The target is a bacterial antibiotic biosynthesis monooxygenase.

Target sequence: MSNTVYWLLETIIKDGESENLKALMDEMVSATKENEPGAIIYDWSVSEDGKKCNILEMYKDSEAVMNHMGIFGKNYAARFMSILEIKKYVCYGNPDEKVVSALSKLGVVFMKPLGGFHR

Starting nanobody, numbered sequentially along the chain: QVQLQESGGGLVQPGSSLRLSCAASGFTFSEYFMHWVRQAPGKGPEWVSIINREGDTKNYATSVKGRFSISRDNPSKTLYLQMNSLRPEDSAVYYCARVDPLLLFQDDELLLLPYRGQGTQVTVSS

Every structure and every verdict on binding here comes from computation, and none from experiment.

## Mutant 1: two polar positions in CDR2

Q: What do the nanobody mutations R53->H and N59->Q do? R53 forms a salt bridge with target E85 and a hydrogen bond to the backbone of target I86. N59 rests against target S104 and G107 and hydrogen-bonds to the backbone of target V108.

A: Predicted affinity is far lower than for the starting design, which remains the parent. No reliable pose emerges. Hydrogen bonds depend on distance and angle, so either the shorter histidine or the longer glutamine could be responsible.

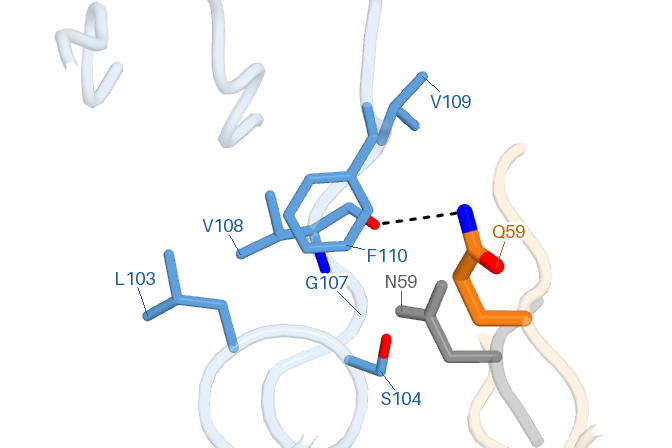
N59->Q near target S104, G107 and V108, with the old side chain gray, the new one orange and target residues blue. The close-ups each come from a single predicted structure, whose polar contacts are dashed; the text goes by what most predictions agree on, which may be fewer bonds.

## Mutant 2: two phenylalanines and an asparagine

Q: How does N59->Q fare alongside F33->S and F105->L? F33 grazes target I86 and L106, while F105, in CDR3, lies against target M69, G73 and L106.

A: The calculation strongly disfavors this mutant and cannot place it with confidence. Removing two aromatic rings may cost nonpolar contact, though N59->Q is a suspect shared with mutant 1.

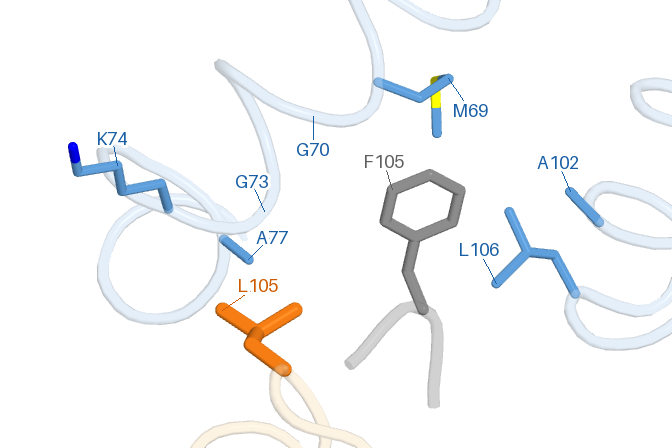
F105->L laid onto the parent's pose, near target M69, G73 and L106.

## Mutant 3: positions 31, 102 and 104

Q: What happens with E31->D, L102->D and L104->N? L102 sits against target M81, while E31 and L104 only brush target E85 and K105, respectively.

A: Predicted affinity is about the same, and the parent stays. None of the new residues holds a steady contact. The pose shifts, bringing binder L103 against target L106 and binder F105 against target K105, which may offset the loss.

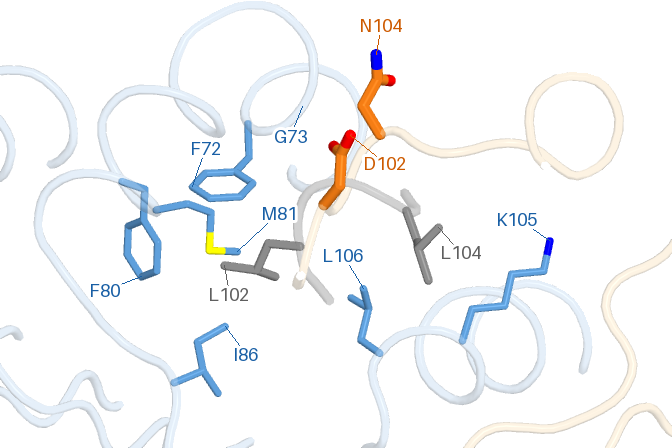
L102->D and L104->N, with target M81, K105 and L106.

## Mutant 4: positions 50, 59 and 103

Q: What about I50->Y, N59->L and L103->R? I50 presses against target L106 and G107, N59 bonds to the target backbone, and L103 has no lasting partner.

A: Predicted affinity is much lower, with no trustworthy pose. Leucine has no side-chain amide for hydrogen bonding, and tyrosine may be too bulky for the space beside target G107.

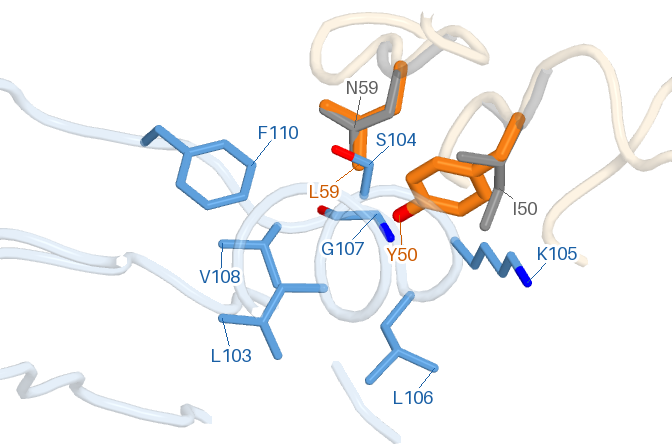
I50->Y and N59->L on the parent's pose, beside target S104, L106, G107 and V108.

## Mutant 5: neighboring leucines

Q: What follows from L102->A and L103->T? Of these leucines, only L102 steadily touches the target, at M81.

A: The pair is disfavored by the calculation, and its placement is uncertain. Lost packing is a tempting explanation, but mutant 3 gives up the same contact at little cost, so the cause remains open.

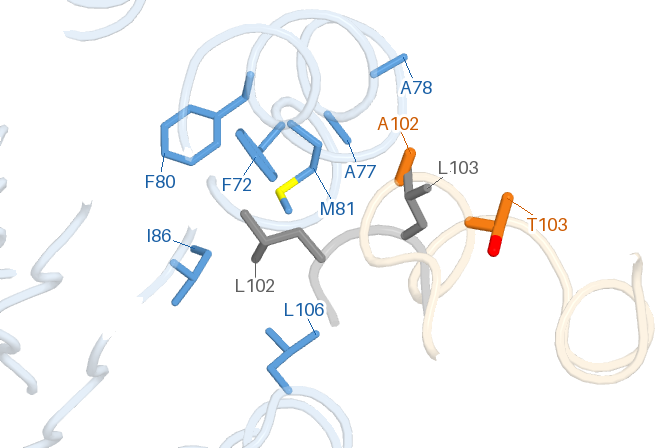
L102->A and L103->T on the parent's pose, near target A77, A78 and M81.

## Mutant 6: positions 53, 104 and 105

Q: How do R53->Y, L104->K and F105->L compare with the parent? R53 pairs with target E85, L104 skims target K105, and F105 covers target M69, G73 and L106.

A: Their predicted affinity is far lower, and no dependable pose appears. The new lysine could repel target K105, or leucine could fill the phenylalanine's space poorly, as it might in mutant 2.

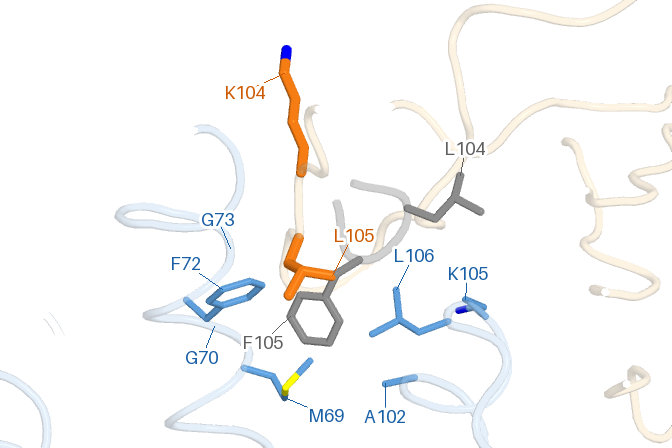
F105->L and L104->K, with target M69, G73, K105 and L106.

## Mutant 7: positions 53, 103 and 106

Q: What is the effect of R53->E, L103->T and Q106->G? Only R53 has steady partners, target E85 and I86.

A: This combination is strongly disfavored by the calculation. Glutamate cannot keep the salt bridge to target E85, and glycine may loosen CDR3, but without a credible pose neither explanation can be checked.

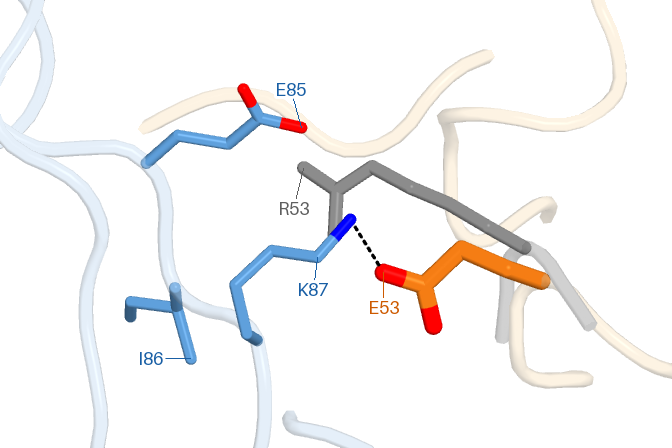
R53->E beside target E85, I86 and K87.

## Mutant 8: valine and phenylalanine in CDR3

Q: What do P101->V and L103->F bring? P101 lightly touches target L106, and L103 has no regular contact.

A: Predicted affinity is lower, and the binding geometry is unresolved. Replacing proline frees the backbone and could reshape the loop, but there are no contacts to explain the result.

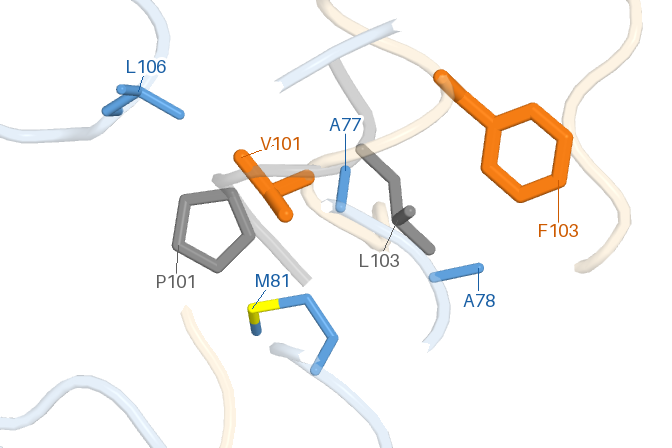
P101->V and L103->F, with target A77, A78, M81 and L106.

## Mutant 9: valine and tryptophan in CDR3

Q: What if the same two loosely engaged positions take P101->V and L103->W?

A: Predicted affinity is essentially unchanged, so the parent is kept. V101 grazes target M81, and W103 lies against target K105. Only position 103 differs from mutant 8, suggesting that the larger ring gains useful contact with the lysine.

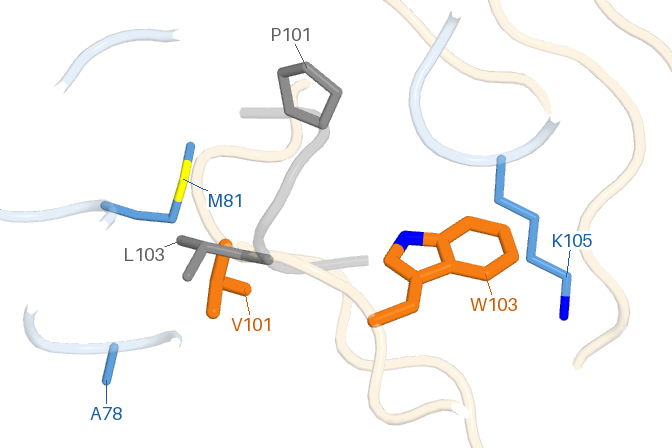
P101->V and L103->W, with the parent laid onto the new pose near target A78, M81 and K105.

## Mutant 10: positions 35 and 57

Q: How does the calculation treat H35->W and T57->I? H35, in CDR1, just reaches target K105, while T57, in CDR2, rests on target V109.

A: It favors them, and this mutant becomes the parent. W35 hydrogen-bonds to the backbone of target K105, I57 keeps the contact with target V109, and binder N59 gains a bond to the backbone of target S104. Tryptophan's ring NH probably reaches where histidine does not, and isoleucine suits a nonpolar valine. Either mutation, or both, could supply the gain.

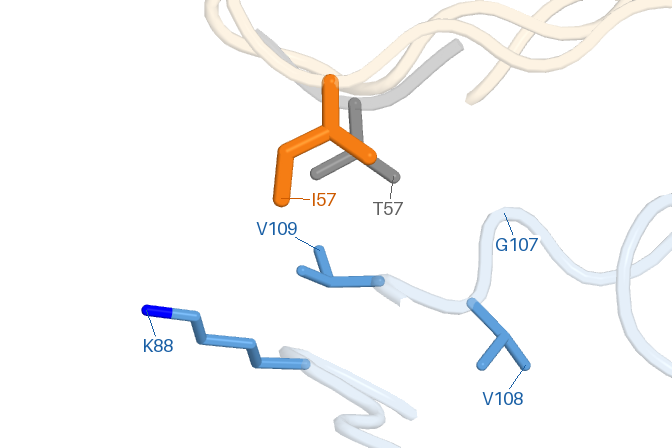
T57->I, with target K88, G107 and V109.

## Mutant 11: positions 53, 99 and 109

Q: What comes of R53->D, V99->E and E109->P? R53 still lies against target E85, forming a salt bridge, and bonds to the backbone of target I86. Binder V99 and E109 have no stable target contacts.

A: Predicted affinity is higher, and all three mutations pass into the new parent. D53 forms a salt bridge with target K87, E99 brushes target L106, and P109 has no steady partner. This target strand offers both charges, so reversing the binder's charge can switch partners. The new pairing plausibly helps, although its effect is not isolated.

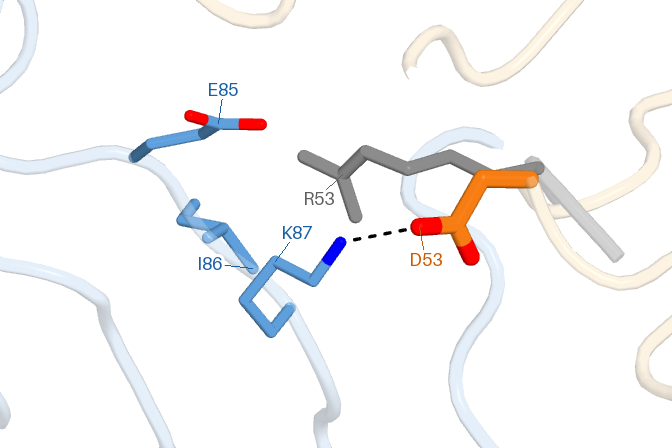
R53->D beside target E85, I86 and K87.

## Mutant 12: positions 103 and 106

Q: Do L103->I and Q106->R matter, when neither original residue consistently touches the target?

A: They do: predicted affinity is far lower. Neither replacement makes a steady contact either, so the contacts do not explain the drop. An indirect effect on the shape of CDR3 is possible.

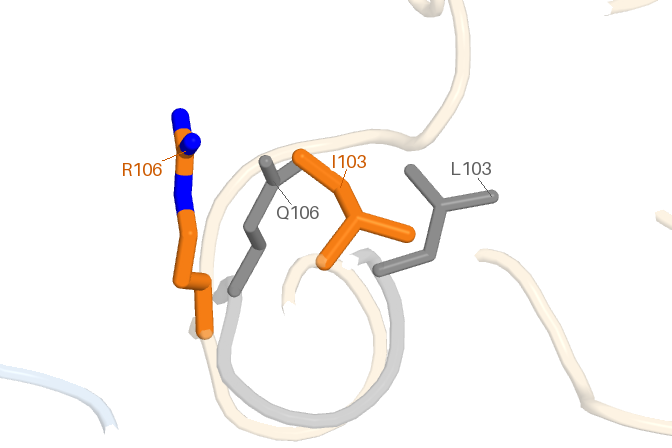
Q106->R and L103->I, with no target residue close enough to draw.

## Mutant 13: positions 33, 102 and 104

Q: Where do F33->W, L102->E and L104->F lead? In this parent, F33 skims target I86, K87 and L106. L102 sits on target A77 and A78, and L104 on target K105 and L106.

A: The calculation heavily disfavors them and finds no convincing pose. A charge beside two alanines may be costly, and the larger rings may crowd the interface.

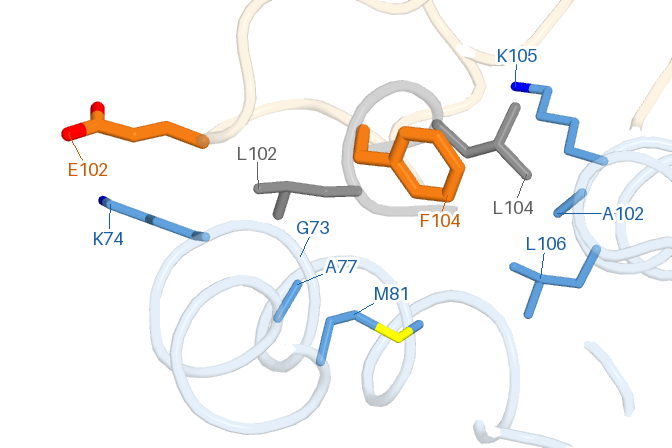
L104->F and L102->E, with target A77, M81, K105 and L106.

## Mutant 14: one mutation in each CDR

Q: What happens with W35->H, D53->E and L102->F? W35 bonds to the backbone of target K105, D53 pairs with target K87, and L102 contacts target A77 and A78.

A: Predicted affinity is lower. H35 loses the hydrogen bond, and F102 moves to target M81 and S82. E53 keeps the salt bridge but approaches target E85, so its extra length may bring repulsion. Binder L104 also loses target K105, and binder F105 trades target G73 for L106. Any of these changes could contribute.

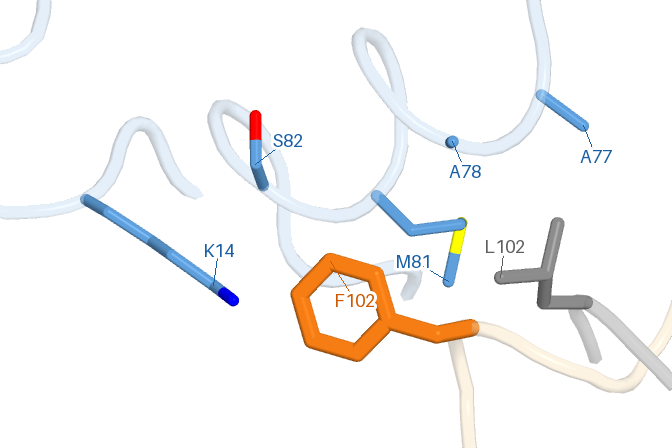
L102->F, with target A77, A78, M81 and S82.

## Mutant 15: positions 103, 106 and 108

Q: How do L103->I and Q106->R fare together with D108->E? None of the three parent residues has a lasting target contact.

A: The trio is favored by the calculation and becomes the parent. R106 grazes target G73 and A78, I103 and E108 have no steady partners, and binder F105 exchanges target G73 for L106. Only D108->E separates this from mutant 12, so it makes the difference in this background. It may act through loop shape, but the contacts do not show how.

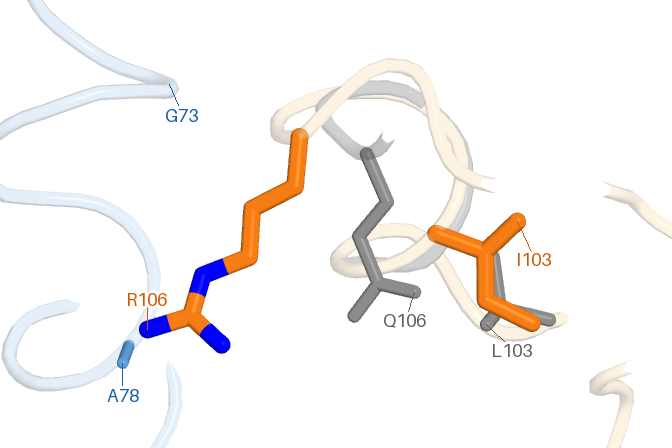
Q106->R and L103->I, with target G73 and A78.

## Mutant 16: positions 53, 104 and 106

Q: What about D53->L, L104->Q and R106->Y? D53 pairs with target K87, L104 lies against target K105 and L106, and R106 lightly touches target G73 and A78.

A: Predicted affinity is much lower, and no pose can be trusted. Leucine cannot form the salt bridge, and glutamine puts a polar group at a packing site. Both are plausible costs, as is the change at binder position 106.

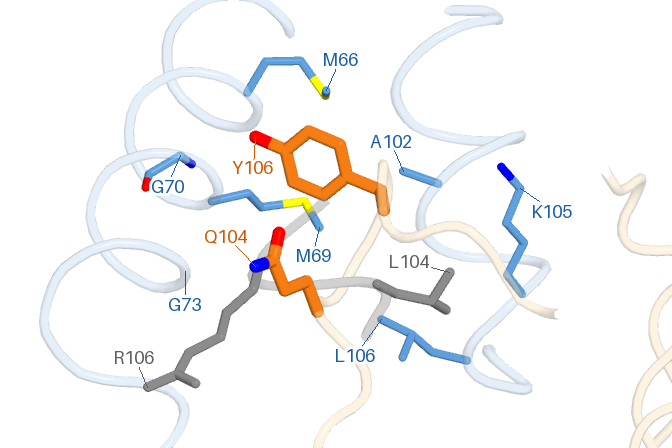
R106->Y and L104->Q on the parent's pose, near target M69, G73, K105 and L106.

## Mutant 17: positions 59, 104 and 106

Q: What do N59->V, L104->A and R106->T do? N59 bonds to the backbone of target S104 and V108, L104 covers target K105 and L106, and R106 skims target G73 and A78.

A: They are strongly disfavored by the calculation, which settles on no clear pose. Valine's side chain can make neither hydrogen bond, and alanine offers less surface than leucine, so the losses may add up.

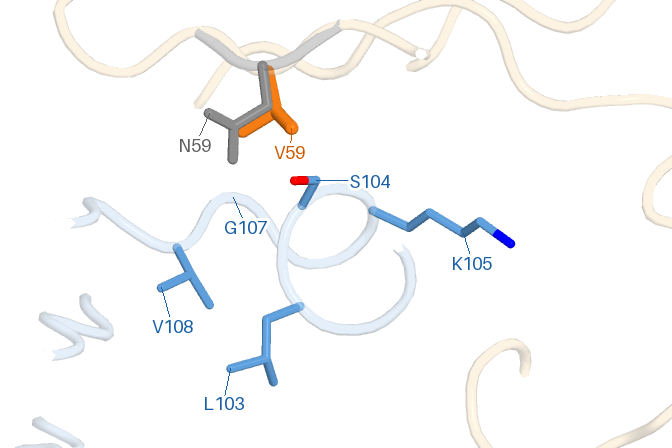
N59->V on the parent's pose, beside target S104, G107 and V108.

## Mutant 18: positions 59, 101 and 106

Q: How do N59->L, P101->L and R106->Y turn out? N59 and R106 have the contacts just described, and P101 now rests against target M81 and L106.

A: The result is far lower predicted affinity, without a reliable pose. Leucine is close to asparagine in shape but lacks its amide, which hints at the importance of the hydrogen bonds. The CDR3 mutations may also contribute.

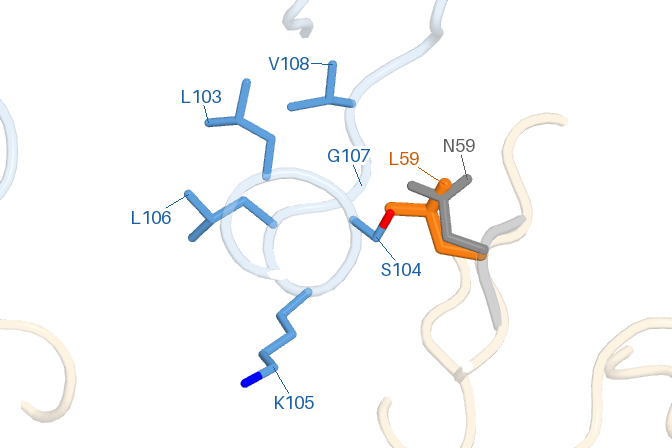
N59->L on the parent's pose, beside target S104, G107 and V108.

## What the target wants

The best design overall is mutant 15, whose predicted affinity is far higher than at the start. It carries H35->W, R53->D, T57->I, V99->E, L103->I, Q106->R, D108->E and E109->P, and its interface is modelled with moderate confidence.

Final sequence: QVQLQESGGGLVQPGSSLRLSCAASGFTFSEYFMWWVRQAPGKGPEWVSIINDEGDIKNYATSVKGRFSISRDNPSKTLYLQMNSLRPEDSAVYYCAREDPLILFRDEPLLLLPYRGQGTQVTVSS

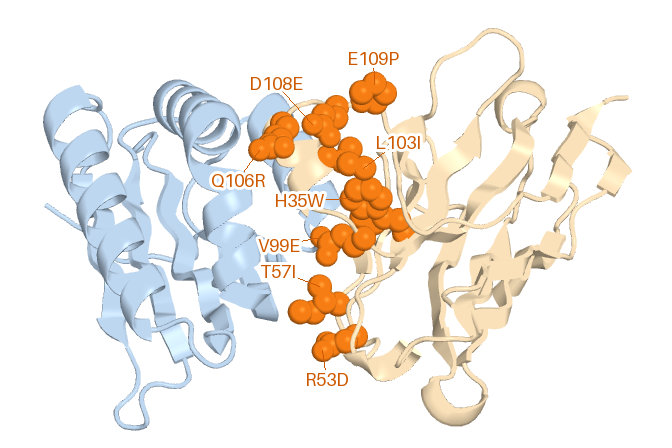
The whole final complex, with the target pale blue, the binder pale orange and side chains that differ from the start as orange spheres.

The predictions favor a binder that grips target residues 104 to 109. Binder N59 and W35 supply hydrogen bonds to the backbone there, while W47, I50 and I57 provide nonpolar packing. On the target strand bearing K87, the favored designs pair a short acid, binder D53, with that lysine, and in the final design binder F33 lies against it too.

Against the target's helices, the predictions favor nonpolar CDR3 side chains. Binder P101 meets target M81 and L106, L102 meets target A77 and A78, L104 meets target K105 and L106, and the F105 ring covers target M69, F72, A77 and L106.

The calculation disfavors every mutant that replaces binder N59 or F105, or puts glutamate or an uncharged residue at position 53. These are changes to avoid, although each appears only alongside other mutations. Loop positions with little target contact also deserve care, since a change as small as D108->E can reverse the predicted outcome.